# Reading a minibinder interface with molybdopterin synthase sulfur carrier subunit

The target, molybdopterin synthase sulfur carrier subunit from Pseudomonadota: MATIHYFASVREKLGLSSEQLELPSKVDTVSALVDMLIEQHDKQDGNWEGVLKTSSVLVAVNQSIAKFSSPIKDTDDIAFFPPVTGG

The starting minibinder, 94 residues long: MKKERTVGDVTVLLMEDGGMDIHAPGKAIFIDDNGVALGVDSNLNVEMYKSKSIEDLDREFLEKMLKAFNLPEKPEEEPEVVEILLEFIKLIRQ

Modelled complex:
Amino acid sequence: MATIHYFASVREKLGLSSEQLELPSKVDTVSALVDMLIEQHDKQDGNWEGVLKTSSVLVAVNQSIAKFSSPIKDTDDIAFFPPVTGG
Amino acid sequence: MKKERTVGDVTVLLMEDGGMDIHAPGKAIFIDDNGVALGVDSNLNVEMYKSKSIEDLDREFLEKMLKAFNLPEKPEEEPEVVEILLEFIKLIRQ
């Protein structure tokens, strides 16, 4: 199972610190994972889409900075977090 | 119970949800309400520390985490940052 972590303003806006998911084989990139999370969590308000699809959200896979195009596995730790200021 | 403290160029925040953030120029450590921490710097180096609970964040853990990210840059300021974090953890437990 993959573990998804949400930090700082991302955590605050989504109301969730972490979750564990079994990833279907077709969910093999961060982008596909984001689409899955939006589908699972958004009801009608689009909150998850608005938070996760902003250009300012960053992602890490197994303690390495990643891109939405980056590959993922069903054993990975994936973290979403805001930009670091002053960098 | 949102709080903010500053030591030199380091800002420590206690968030409404019980998370804590540590910010300095080009660096941050984000701590969630379960005690899981993510450190990030301006070179996009990332490190994660997985605690089981906020109560597992004792002085030794906090010192090790801060040293790993060279926070604060002035080592003589580190004890004050640690005390602020311990103070915030105590508030979360109430």

The target site includes Phe7 and Phe81 on strands, with Ile65 and Val84 in loops. Polar groups come from His5, Ser17, Gln63, Asp77 and the helical pair Arg11 and Glu12. The binder meets this surface mainly with its strands.

All structures here are computer models, and all binding effects are predicted from them rather than measured. Each trial alters the template, meaning the best design so far.

## N34K + E47K

Would you expect N34K + E47K to help this binder engage the target? Yes, it is predicted to help, and both substitutions enter the template.

Binder loop position 34 only grazes target Ser17, and strand position 47 only grazes Gln63, before and after. Binder Asp33 loses its hydrogen bond to Ser17. The added positive charge might suit the target, but the contacts do not explain the gain.

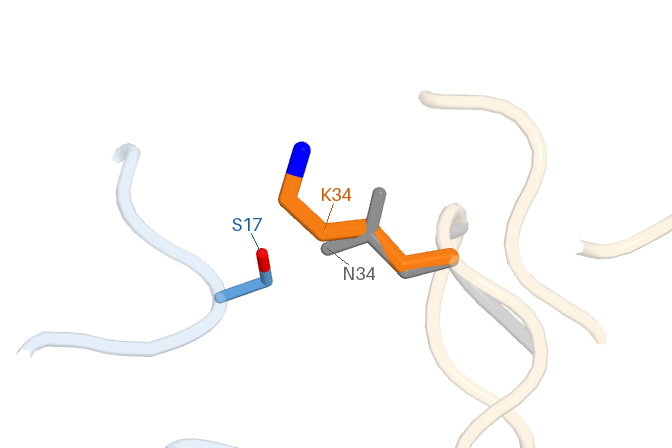
N34K beside target Ser17, with the old side chain gray, the new one orange and target residues blue. Only one of the repeated predictions is pictured each time, with dashes for its possible hydrogen bonds; only those that persist from model to model count as bonds in the text.

## D32Y + K47T

For the D32Y + K47T variant, which way does binding move? Sharply downward, in the prediction.

On its binder strand, Asp32 rests against target Phe7, Arg11 and Ser17. Tyrosine gains a hydrogen bond to His5 but leaves Arg11. Thr47 loses the faint touch on target Gln63, and binder Met48 stops nestling against that residue. Removing an acid near Arg11 may be costly, though either substitution could be responsible.

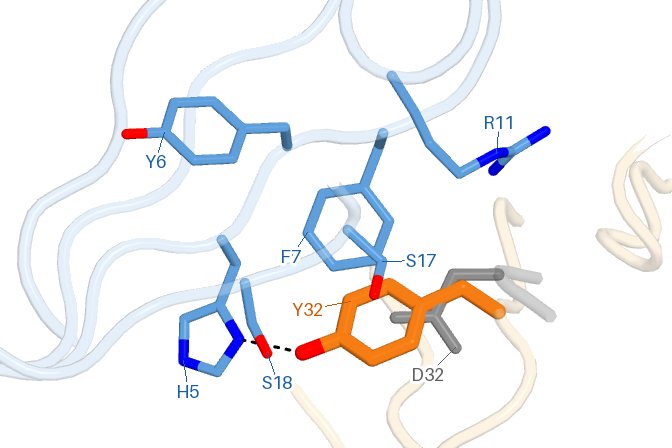
D32Y with target His5, Phe7, Arg11 and Ser17.

## K34Y + M48Y

Compared with the template, does K34Y + M48Y improve binding? No, predicted binding declines.

Binder Tyr34 leans more fully on target Ser17, while binder Asp32 loses that contact and Asp33 regains its hydrogen bond there. Strand residue Met48 lies against target His5 and Gln63, with a backbone hydrogen bond to Gln63. Tyrosine reaches Ala79 but gives up His5 and that bond, so a rigid ring may fit less well than flexible methionine.

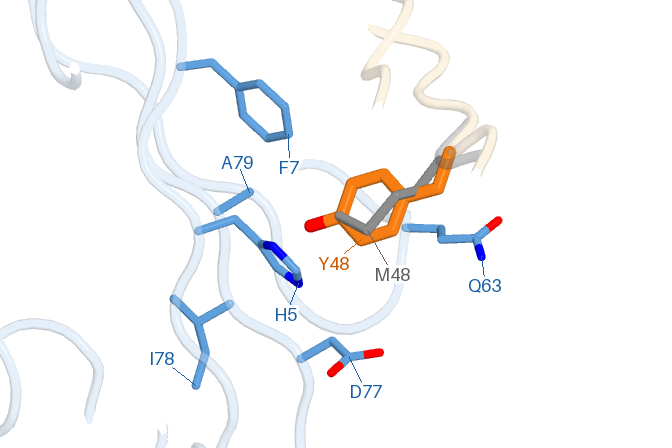
M48Y with target His5, Gln63 and Ala79.

## L38V + V40P

If the template acquires L38V + V40P, where does binding go? Far downward, most likely, and the model cannot place the binder reliably.

In the template, Leu38 covers target Phe7, Ala79 and Phe81, while Val40 on the same strand meets Phe81 and Val84. Valine has less reach than leucine, and proline removes a backbone hydrogen-bond donor. Either could disrupt this hydrophobic contact.

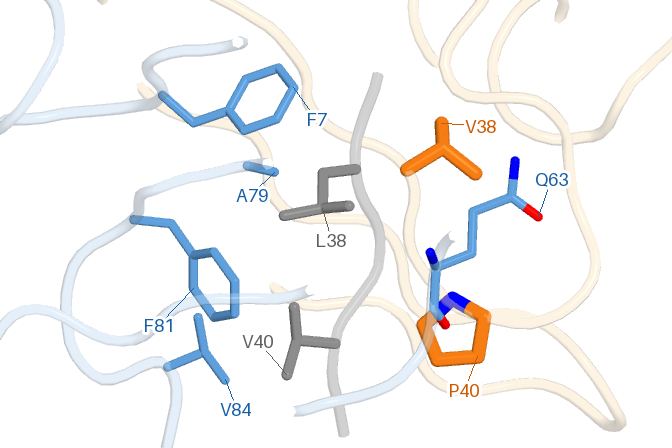
L38V + V40P with target Phe7, Ala79, Phe81 and Val84.

## D17E

Should D17E help the binder engage? No, predicted engagement is essentially unaffected, so Asp17 stays.

This binder loop residue forms a salt bridge with target Arg11, close to the like-charged Glu12. The longer glutamate trades both for a backbone hydrogen bond to Arg11. Binder Gly18 also bonds to Arg11 and Asp33 takes over the salt bridge, while Asp32 leaves target Phe7. The exchanges appear to cancel.

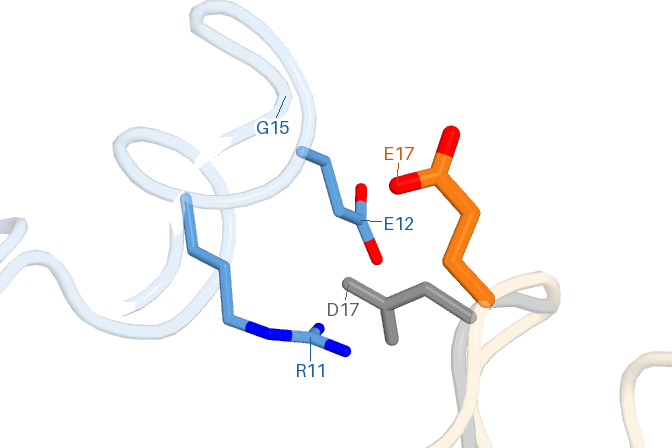
D17E with target Arg11 and Glu12.

## A37K

In which direction does A37K shift binding? Downward: modelled binding deteriorates.

Alanine and lysine at this binder strand position both just brush target Phe7, and binder Gly26 gains a backbone hydrogen bond to target Thr85. These contacts leave the decline unexplained.

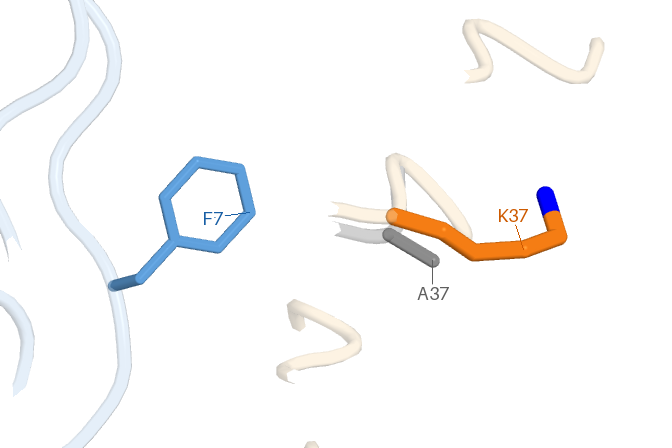
A37K beside target Phe7.

## M15K

Does the M15K version bind better than the template? Yes, computed binding improves, and Lys15 is carried forward.

Methionine on this binder strand simply lies against target Glu12. Lysine offers a similarly long chain with a positive tip and forms a salt bridge, the likely source of the gain. Binder Asp17 no longer sits close to Glu12, although Asp21 now does.

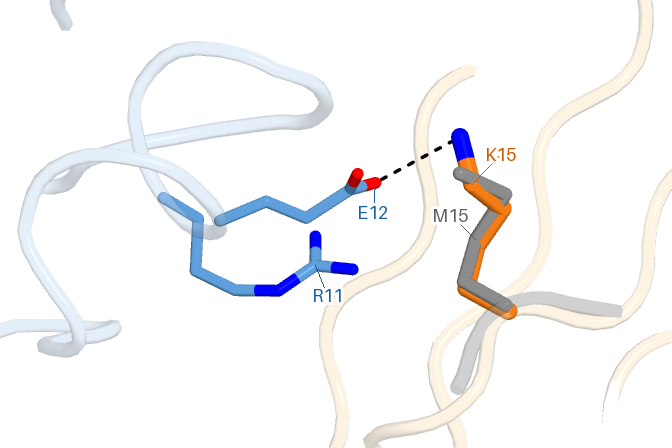
M15K with target Arg11 and Glu12.

## L38G

Suppose the template takes on L38G: how would binding respond? It is predicted to fall steeply.

Binder Leu38 lies across target Phe7 and Phe81. Glycine loses Phe81 and scarcely reaches Phe7. Binder Met48 picks up a Phe7 contact, but Asp32 loses one. Removing the side chain probably leaves a hydrophobic gap and may also loosen the strand.

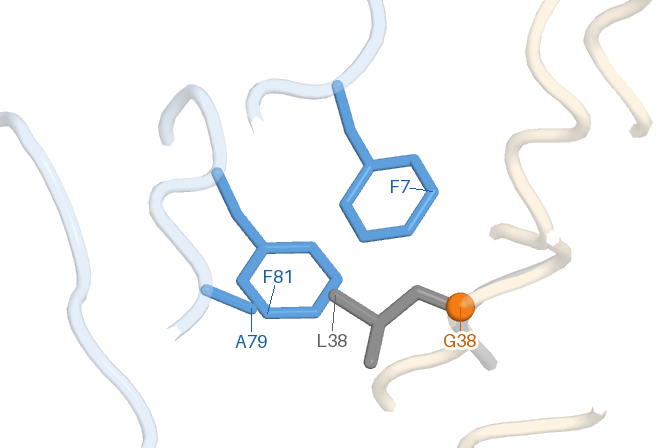
L38G with target Phe7, Ala79 and Phe81.

## A28I + L44Y

Would you expect A28I + L44Y to aid engagement? No, the pair is predicted to hinder it.

Both binder strand positions grow. Ile28 meets target Val84 just as alanine does, and Tyr44 keeps leucine's contact with Ile65 while adding Leu58. Binder Asp17 replaces Asp21 near target Glu12. The extra bulk may fit awkwardly, but the contacts show no clear cause.

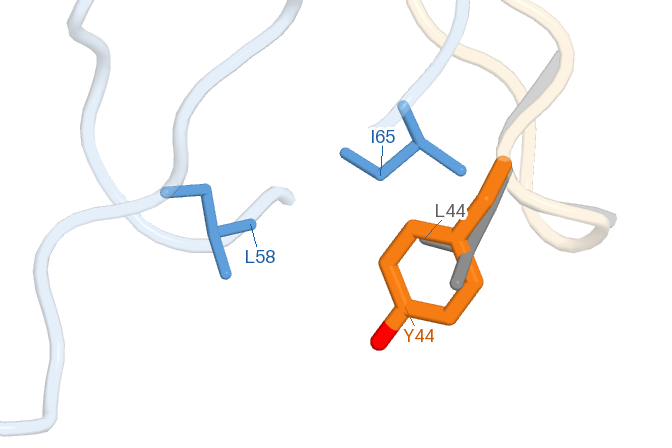
L44Y with target Leu58 and Ile65.

## K27A + V46M

What direction does binding take with K27A + V46M? Neither: the prediction stays about level, and the template stands.

Alanine at binder strand position 27 drops lysine's marginal contact with target Val84. On another strand, Met46 keeps valine's contacts with target Ala60 and Gln63 and extends to Ser64 and Ile65. Touching more of the target does not necessarily improve a design.

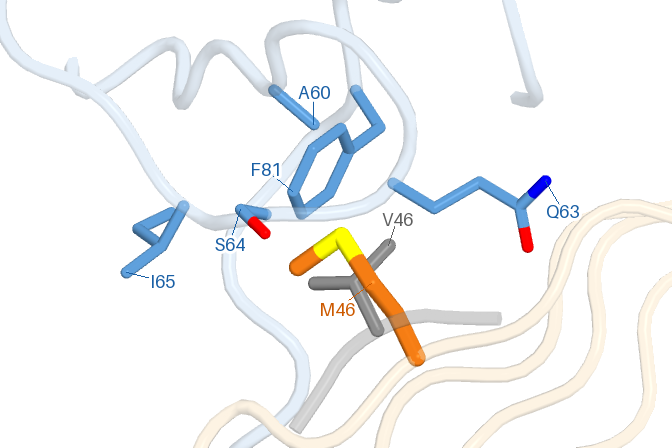
V46M with target Ala60, Gln63, Ser64 and Ile65.

## L38Y + L44A

Is binding improved in the L38Y + L44A version? No, it is expected to weaken.

Binder Tyr38 retains target Phe7 and Phe81 and also reaches Ala60 and Ala79, while binder Val46 loses Ala60. Ala44 still meets target Ile65, but with a much smaller side chain. Crowding at 38 or thinner coverage at 44 could account for the decline.

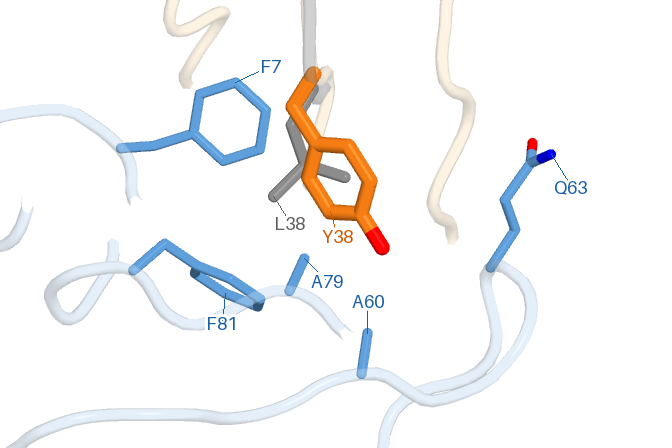
L38Y with target Phe7, Ala60, Ala79 and Phe81.

## D33H + M48N

Were the template to gain D33H + M48N, which way would binding move? Strongly downward, according to the model.

Histidine at binder loop position 33 loses aspartate's slight contact with target Arg11, and binder Asp32 leaves target Phe7. The short, polar Asn48 still meets target Gln63 but loses His5 and the backbone hydrogen bond. Tyr48 shows the same losses, suggesting that methionine suits this spot, though neither substitution is tested alone.

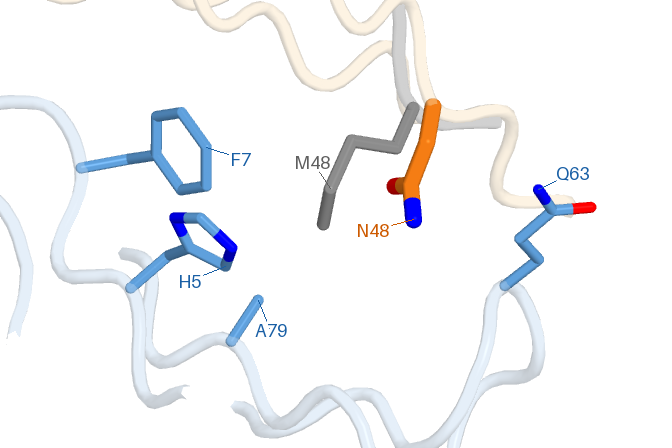
M48N with target His5, Phe7 and Gln63.

## Y49F + R93Q

Should Y49F + R93Q help the binder engage? Yes, the prediction improves, and both join the template.

Binder strand position 49 sheds a hydroxyl and helix position 93 a positive charge. Neither has lasting contact with the target, before or after. Binder Met48 gains target Phe7 while Val46 loses Ala60, so the benefit may be indirect, through how the strand sits.

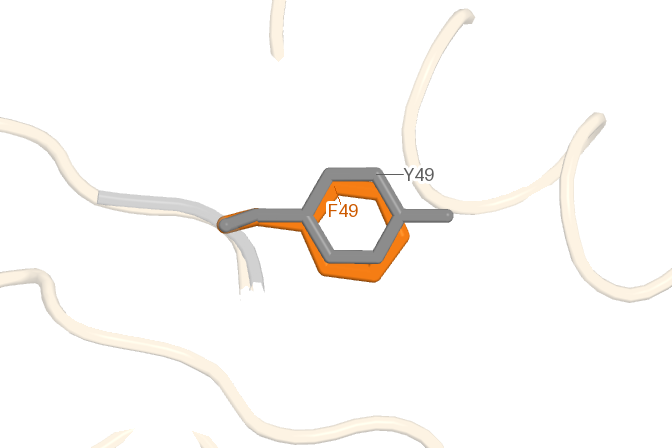
Y49F, with no target residue close enough to draw.

## F30L + K50Q

For F30L + K50Q, which way does binding change? Downward, in the model.

Binder strand residue Phe30 spans target Phe7, Ala8, Phe81 and Pro82, whereas the smaller leucine loses Phe81 and Pro82. Neutral Gln50, also on a strand, gives up lysine's salt bridge to target Asp77, and binder Met48 leaves Phe7. Lost hydrophobic coverage and lost charge pairing are both plausible causes.

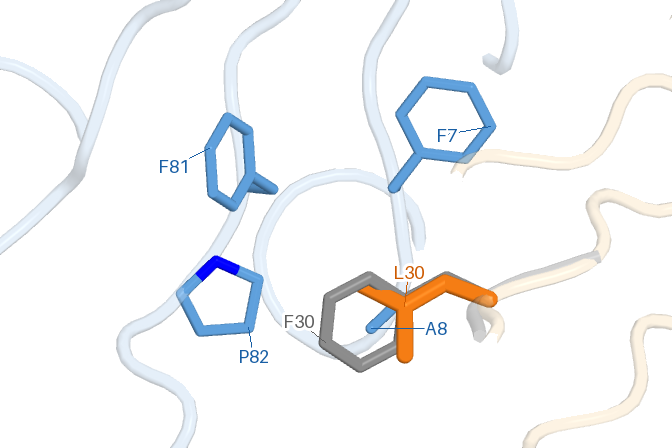
F30L with target Phe7, Ala8, Phe81 and Pro82.

## K15D

Against the template, does K15D improve binding? No, predicted binding declines.

Binder Asp15 finds a salt bridge with target Arg11, but replaces lysine's attraction to Glu12 with a like-charge encounter. Binder Asp17 also comes close to Glu12 as Asp21 moves off. Together with M15K, this suggests that position 15 is best used to complement Glu12.

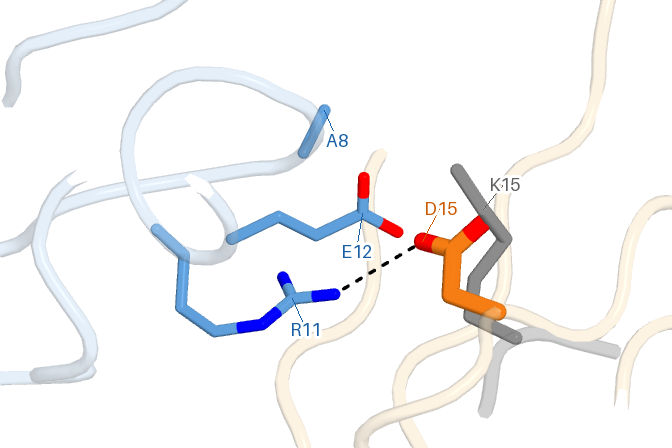
K15D with target Ala8, Arg11 and Glu12.

## D32E + L38D

If the template acquires D32E + L38D, where does binding head? Far downward in the prediction, with no dependable binding arrangement emerging.

Glutamate lengthens binder Asp32, which sits against target Phe7, Arg11 and Ser17. Aspartate puts a charge where Leu38 covers target Phe7, Ala79 and Phe81. Burying that charge is the likelier problem, consistent with position 38 needing a hydrophobic side chain, but the two effects are not separated.

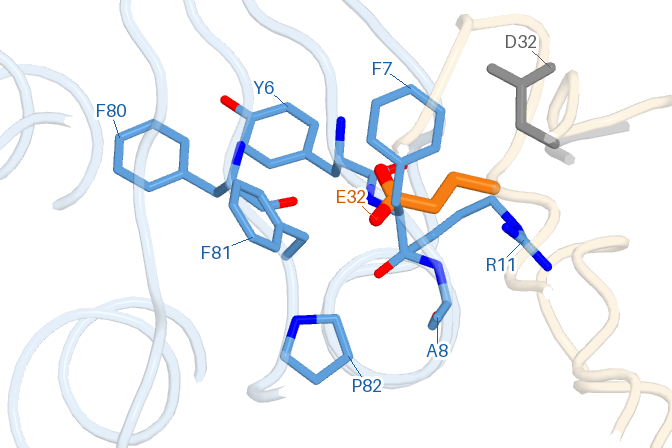
D32E, in the variant overlaid on the earlier design's pose, with target Phe7, Ala8 and Arg11.

## What this target wants from a binder

The best design carries M15K + N34K + E47K + Y49F + R93Q. It has a confidently modelled interface and is predicted to bind far better than the start.

Its sequence: MKKERTVGDVTVLLKEDGGMDIHAPGKAIFIDDKGVALGVDSNLNVKMFKSKSIEDLDREFLEKMLKAFNLPEKPEEEPEVVEILLEFIKLIQQ

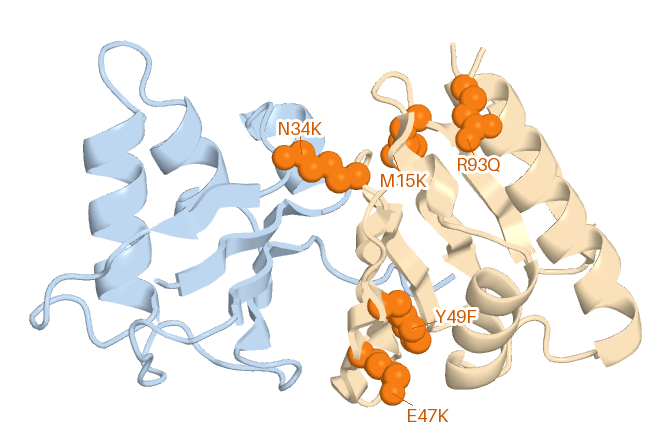
The final complex, with the target pale blue, the binder pale orange and side chains that differ from the start as orange spheres.

The predictions favor a hydrophobic strand face over target Phe7 and Phe81, made from an aromatic ring at binder position 30, leucine at 38 and valines at 36 and 40. Binder Ala28 and Leu44 extend it to target Val84 and Ile65. Flexible Met48 reaches target His5 and Phe7 while its backbone bonds to Gln63.

Around that face, they favor complementary charges: binder Lys15 for target Glu12, Lys50 for Asp77, and acids at 17 and 32 near Arg11. The evidence is clearest for Leu38 and Lys15, where single substitutions isolate the effect. Lys34, Lys47, Phe49 and Gln93 arrive in pairs, and their individual contributions are unknown.

The predictions argue against glycine at 38, an acid at 15 and lysine at 37. Paired trials also caution against a charge at 38, proline at 40, a smaller side chain at 30, replacing Met48, and adding bulk merely to reach more of the target.